Side-chain swaps in a nanobody against NrdH-redoxin

The target was bacterial NrdH-redoxin: MINNVALFSRNGCHLCERAEDLVAIYLPKCRVFDVDADELHRQLYGIRIPVLVVGGEVALEGPFGETDVMKLAQSLRAQDECHDDSDHE

The starting nanobody was: QVQLQESGGGLVQAGGSLRLSCAASGYTFSALHMGWYRQAPGKEREFVAAIGPDSITFYADSVKGRFTISRDNAKNTVYLQMNSLKPEDTAVYYCAAGRLAGNRIEKYWGQGTQVTVSS

The two are predicted to dock like this:
Amino acid sequence: MINNVALFSRNGCHLCERAEDLVAIYLPKCRVFDVDADELHRQLYGIRIPVLVVGGEVALEGPFGETDVMKLAQSLRAQDECHDDSDHE
Amino acid sequence: QVQLQESGGGLVQAGGSLRLSCAASGYTFSALHMGWYRQAPGKEREFVAAIGPDSITFYADSVKGRFTISRDNAKNTVYLQMNSLKPEDTAVYYCAAGRLAGNRIEKYWGQGTQVTVSS
């Protein structure tokens, strides 16, 4: 789950800049996508950004802060520890 | 590989209704971003409607209020309910899916289904 995190963002969006800073800290494996690079994403998310998606489902959107990202990161780590033990070397 | 198959197109008189379906396979359907596009003869393909994994929807202005996109994750199917059809809605309708594959976006298209609205 923590490896399947994406943030939809747009250059020049102030809320997006903050969201990118927060995911760099708490979700460093998060992939950042330009919301305008694909028309489906632009139509669905373009007025909702920043949009943070986990496994295809929106987990956070609009103005979200450090506490929201911290809680999500903690939840995803707990899920992965339950499921990912067999592949850990 | 995501595979998409449209159905439900046909000939209908203006003011009528049709329901299009698009069955998806080859990936976790609930994680796909789904949409409908259309292409009339001599025109570029244009956006019609989109639905995200969270079931939030968005519509082109020309169809808003008349068309409804929906998804049934249990059946791996997205639908387009088209009401109050007009001759200008005549087009081939394409189902589209978007997948986030690592660092890239993978886009998939169906083969299309014809909708013809007669006056």

Every structure and outcome here came from a computational prediction, and none was measured in an experiment.

Trial 1 made the swap G52->S in CDR2, where the glycine had grazed target L44. Carrying it, the binder was predicted to bind less well than the starting design. No reliable pose emerged, so contacts could not explain the loss. The starting design remained the parent sequence, the best so far and the base for further swaps.

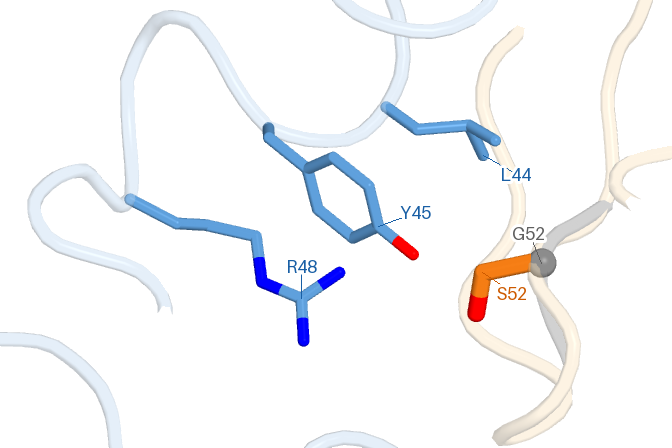
G52->S laid onto the parent's pose near target L44, Y45 and R48, with the old side chain gray, the new one orange and target residues blue. Each close-up shows one of several predicted models, with close polar atoms joined by dashes; some don't hold up in repeat predictions, and the text doesn't count them.

Trial 2 made A96->W at the base of CDR3, where the alanine had lightly touched target L40. Following this swap, modelled binding was weaker, and it was dropped. The pose was again uncertain, though tryptophan may simply have been too bulky for an alanine's space.

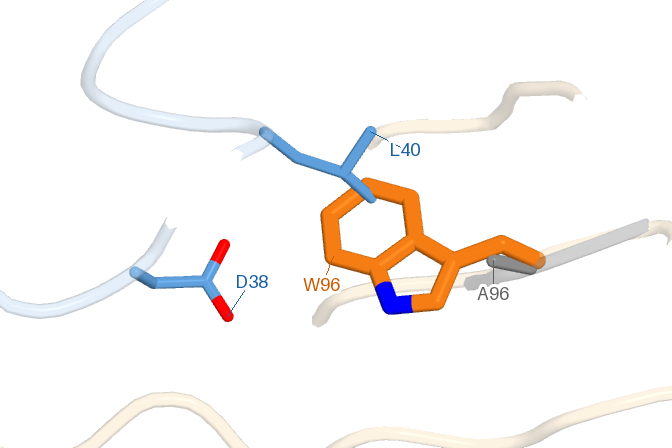
A96->W laid onto the parent's pose near target D38 and L40.

Trial 3 made N103->D in CDR3, where the asparagine had brushed target R31 and F33. Checked in silico, it looked like a wash, and N103 stayed. The aspartate grazed only F33, so the added negative charge apparently found no partner in the nearby arginine.

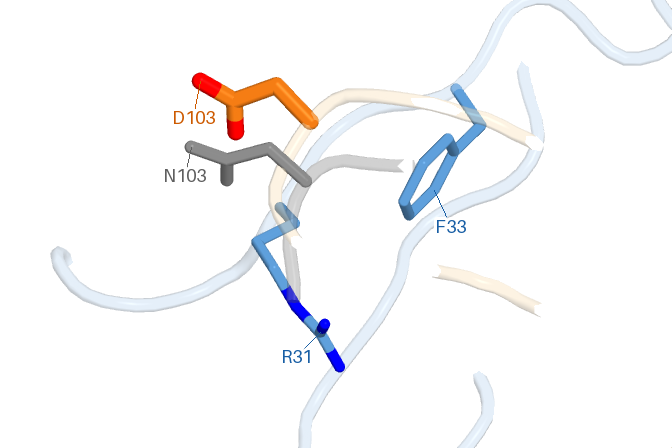
N103->D with target R31 and F33.

Trial 4 made A31->L in CDR1, where the alanine had no consistent contact with the target. The variant's predicted affinity was higher than that of the parent sequence. Leucine rested against target G55, probably because its greater length let it reach the backbone exposed at this loop glycine. L31 was carried forward.

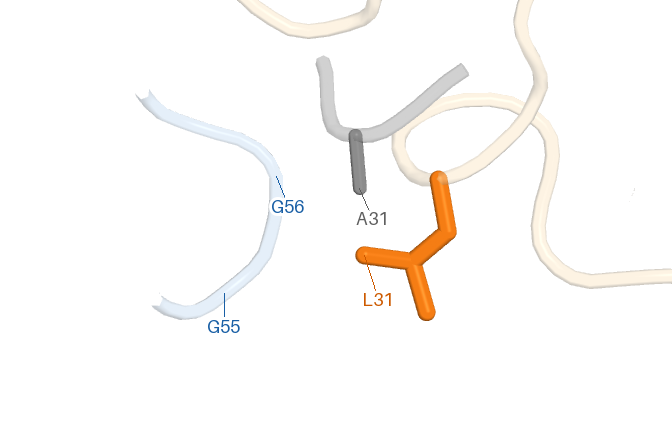
A31->L with target G55 and G56.

Trial 5 made F58->G in CDR2, removing a ring that had lain against target Q43. The swap was predicted to favor complex formation and was kept. Glycine only skimmed target Q43 and L44. In the binder's framework, F47 gained packing with target E39 and L40, while Y37 lost its hold on E39. The ring may have hindered the way the binder settled against this helix.

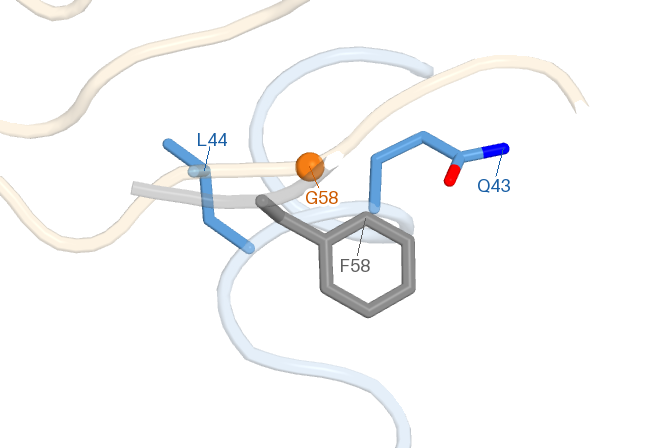
F58->G with target Q43 and L44.

Trial 6 made G58->N, replacing the glycine that had skimmed target Q43 and L44. With asparagine there, the binder improved on the parent sequence in predicted binding. N58 packed against Q43 and hydrogen-bonded to both its side chain and its backbone. Binder Y37 regained its packing and hydrogen bond with target E39, while binder F47 left target L40. A compact amide probably suited the polar glutamine better than a ring or an empty space, and N58 was retained.

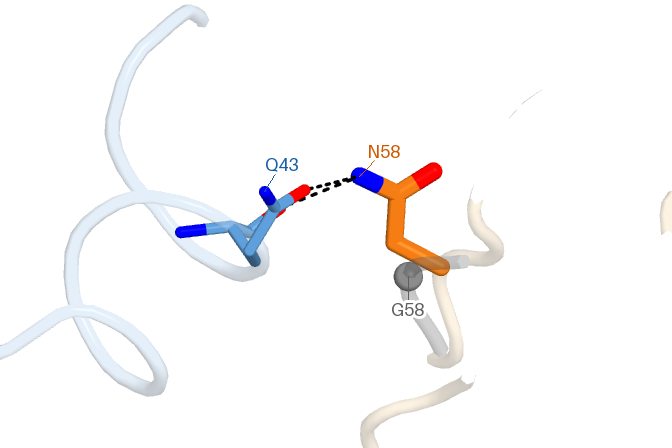
G58->N with target Q43.

Trial 7 combined N58->A/K107->Q. The asparagine had hydrogen-bonded to target Q43, and the CDR3 lysine had formed a salt bridge with target D38 while lying against L40. After these swaps, the binder was expected to bind far more weakly, and neither was kept. A58 packed against Q43 and L44 without hydrogen bonds, and Q107 only brushed D38 and L40. Two sets of polar contacts vanished together, so this trial could not apportion the loss.

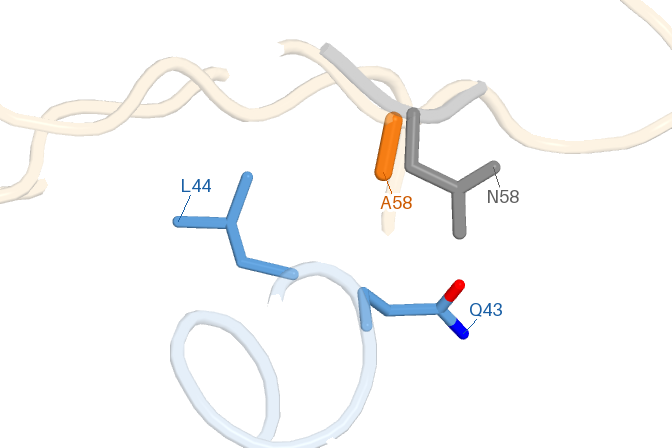
N58->A with target Q43 and L44.

Trial 8 combined P53->D/K107->R. The CDR2 proline had rested on target G56, and the lysine had paired with target D38. In silico, this looked like a large downgrade, and the parent sequence stood. R107 preserved the salt bridge and the packing against target L40, whereas D53 only grazed target Y45, G56 and E57. Binder Y37 lost its hydrogen bond to target E39 and its packing with L40. Either the loss of proline's rigid ring or arginine's bulkier tip could have been responsible.

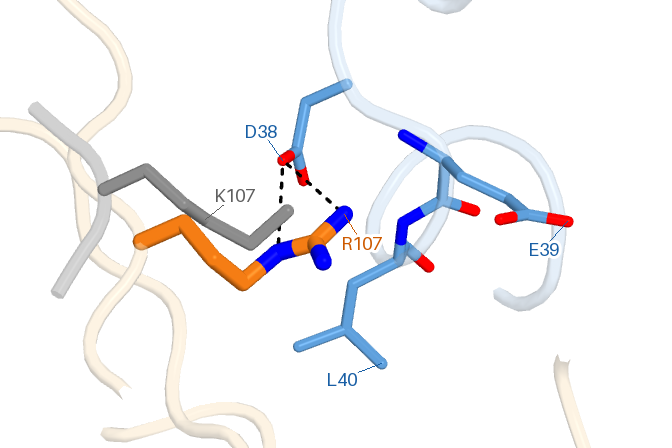
K107->R with target D38, E39 and L40.

Trial 9 made L100->Q in CDR3, where the leucine had nestled against target F8 and F33. Computed affinity fell far below that of the parent sequence, so L100 stayed. Glutamine kept the F33 contact but lost F8, and a new hydrogen bond from binder H33 to target H41 did not compensate. These two aromatic rings on the target's strands probably needed a nonpolar partner.

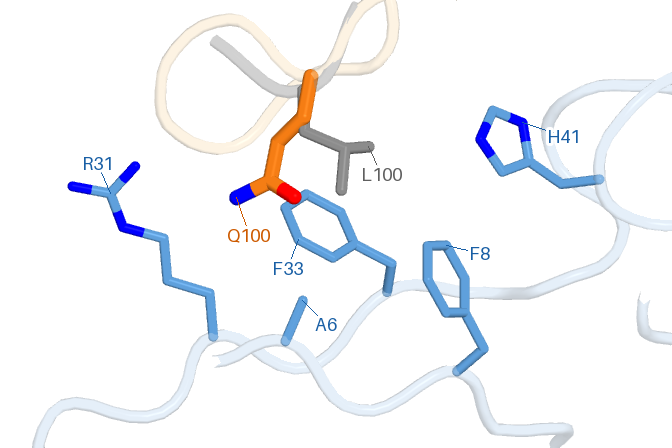
L100->Q with target A6, F8, R31, F33 and H41.

Trial 10 made I105->T in CDR3, where the isoleucine had packed against target F33, D38 and H41. The swap was predicted to disfavor complex formation and was set aside. Threonine still met F33 and H41 but no longer packed against D38. It branches like isoleucine but is smaller and more polar, so it likely covered this patch less fully.

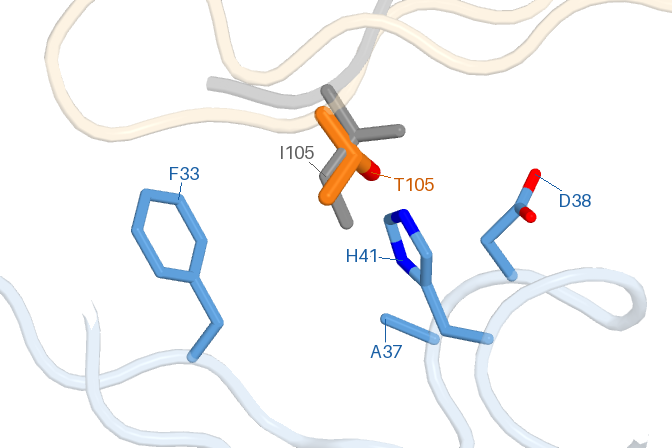
I105->T with target F33, A37, D38 and H41.

Trial 11 made L100->I, again replacing the leucine that lay against target F8 and F33. Carrying the isomer, the binder was impaired in modelled binding, and leucine was retained. Isoleucine contacted both rings, so the contacts alone did not explain the drop. Together with the larger loss for glutamine, this suggested that shape mattered as well as hydrophobicity, since isoleucine branches closer to the backbone.

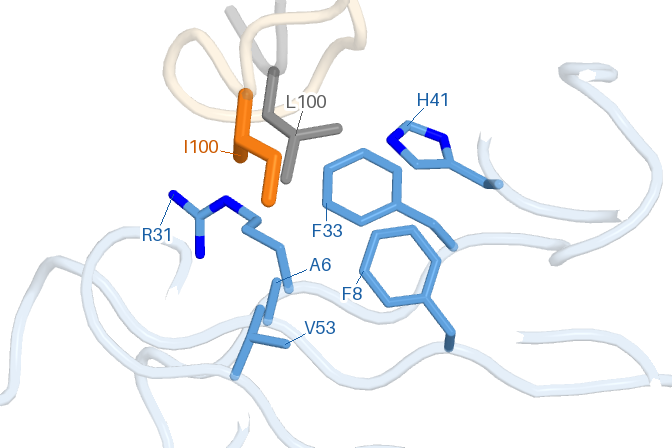
L100->I with target A6, F8, R31, F33, H41 and V53.

Trial 12 made G102->A in CDR3, where the glycine's backbone had hydrogen-bonded to target R31. Following the swap, the binder was predicted to hold the target more weakly, and G102 stayed. Alanine only brushed R31, which bonded to the backbone of binder L100 instead. Glycine can adopt backbone angles that are costly for other residues, and the loop may have relied on that freedom.

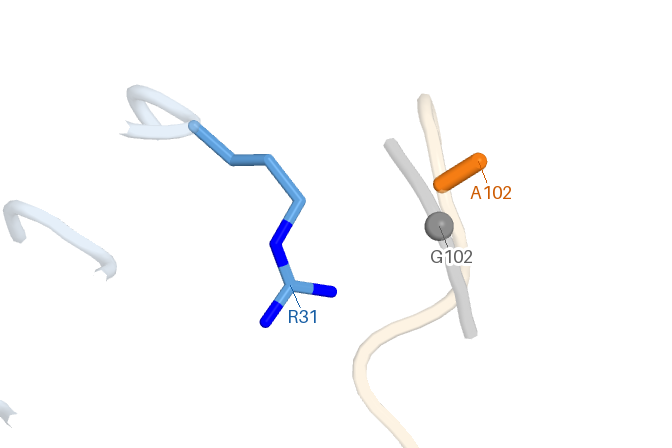
G102->A with target R31.

Trial 13 made R104->L in CDR3, where the arginine had made only glancing contact with target F33. Checked computationally, it looked like a major downgrade and was discarded. Leucine touched F33 just as lightly. Elsewhere, binder K107 lost its packing with target L40, and binder H33 gained a hydrogen bond to target H41. These shifts hardly explained so large a loss, though the arginine may have helped shape the loop.

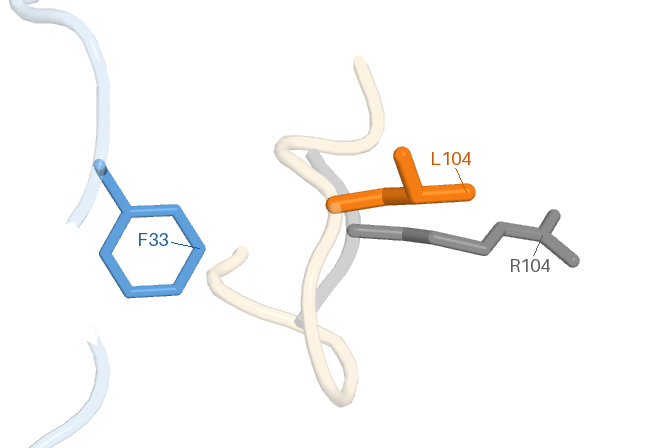
R104->L with target F33.

Trial 14 made K107->Q alone, replacing the lysine that paired with target D38 and lay along L40. Predicted affinity was far lower than that of the parent sequence, which was kept. Glutamine made only faint contact with both residues, and binder Y37 lost its hydrogen bond to target E39 and its packing with L40. A neutral amide cannot form a salt bridge, which likely drove the loss. This swap could have accounted for trial 7 by itself, leaving the effect of A58 unknown.

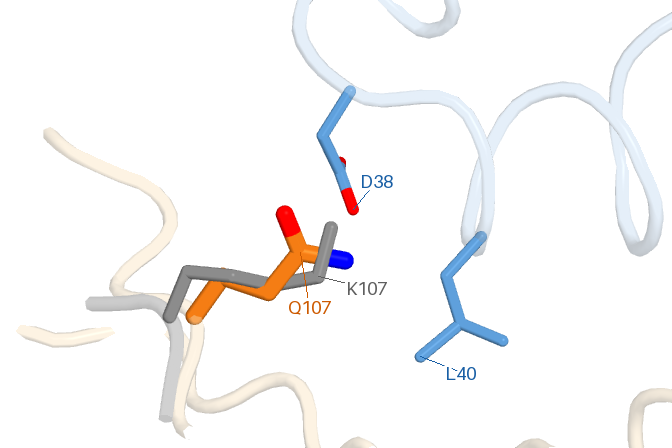
K107->Q with target D38 and L40.

Trial 15 combined G52->S/G98->L. The CDR2 glycine had grazed target L44, and the CDR3 glycine had grazed target L40. Together the swaps were predicted to favor complex formation, and both entered the parent sequence. S52 packed against L44, and L98 against target D38, L40 and H41. Among other shifts, binder D54 gained a hydrogen bond to the backbone of target V58, while binder I105 and K107 gave up packing with D38 and L40, respectively. Leucine plausibly filled a gap beside the helix, but it was never tried alone. Serine alone had lowered predicted binding in an earlier parent, so it may have been either offset by leucine or useful in this new setting.

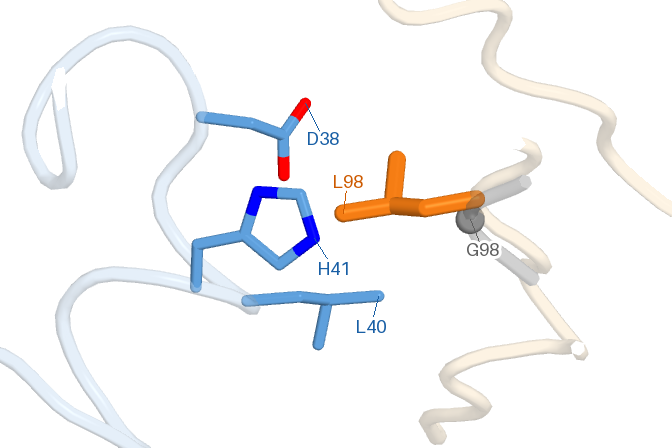
G98->L with target D38, L40 and H41.

Trial 16 made L31->R in CDR1, where the leucine had rested on target G55. With arginine there, the binder was about unchanged in predicted binding, and L31 stayed. Arginine instead packed and formed a salt bridge with D87 near the target's acidic C-terminus, and binder Y27 met target E89. One contact seemingly replaced another, suggesting that either long side chain could reach a partner where alanine had not.

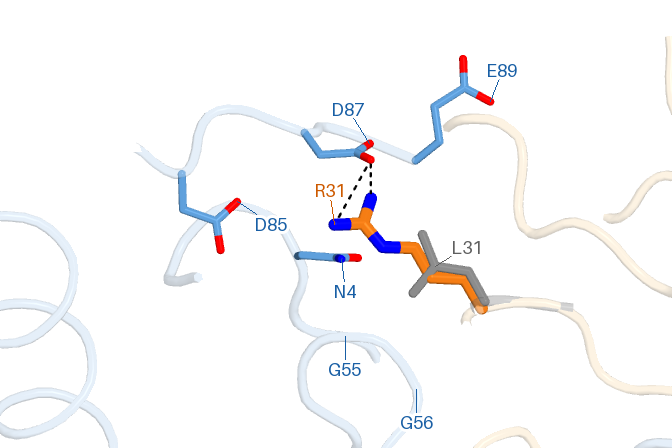
L31->R with target N4, G55, G56, D85, D87 and E89.

Trial 17 made H33->P in CDR1, where the histidine had packed against target H41, L44 and Y45 and hydrogen-bonded to Y45. In silico it looked like a downgrade, and H33 was kept. Proline only skimmed those residues and target L40. Binder L31 lost target G55, and binder Y37 and F47 lost their packing with L40. Lacking histidine's reach and polar ring, proline probably loosened the fit along the helix.

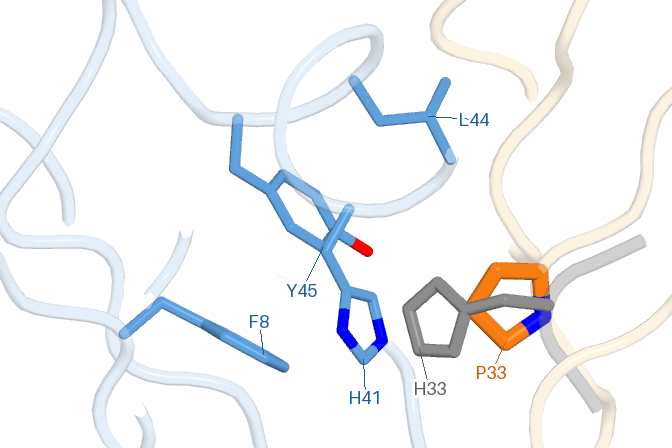
H33->P with target F8, H41, L44 and Y45.

The best design overall came from trial 15. It differed from the start by A31->L/G52->S/F58->N/G98->L and ranked far above it in predicted binding, with a confidently modelled interface.

Its sequence was: QVQLQESGGGLVQAGGSLRLSCAASGYTFSLLHMGWYRQAPGKEREFVAAISPDSITNYADSVKGRFTISRDNAKNTVYLQMNSLKPEDTAVYYCAALRLAGNRIEKYWGQGTQVTVSS

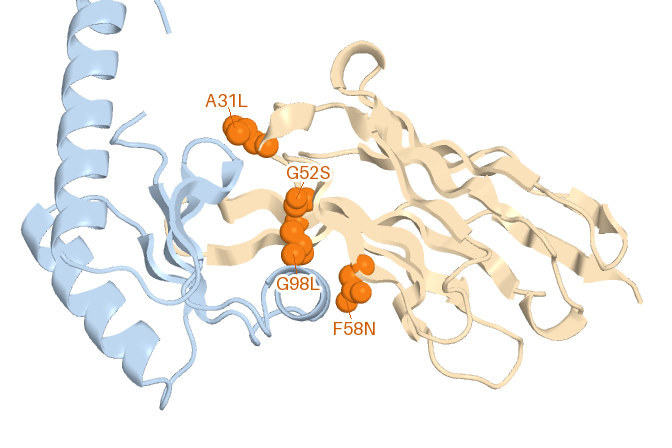
The whole final complex, with the target pale blue, the binder pale orange and the side chains that differ from the start as orange spheres.

Overall, the predictions favored a binder that covered the target's helix from E39 to Y45 and the neighboring F8 and F33 rings. Along the helix, that meant histidine at binder position 33 against target H41, L44 and Y45, the framework aromatics Y37 and F47 around target E39 and L40, and a compact amide at 58 to hydrogen-bond with target Q43. Serine at 52 and leucine at 98 were favored as a pair. In CDR3, the preferred residues were leucine at 100 against the two rings, isoleucine at 105 against target F33 and H41, glycine at 102 beside target R31, and lysine at 107 opposite target D38. Binder position 31 accepted either leucine or arginine.

The predictions argued against neutralizing binder position 107, placing polar side chains at 100 or 105, or even changing the branching at 100. They also disfavored tryptophan at 96, proline at 33, alanine at 102, phenylalanine at 58 and leucine in place of R104, a residue that mattered more than its slight contact with the target suggested.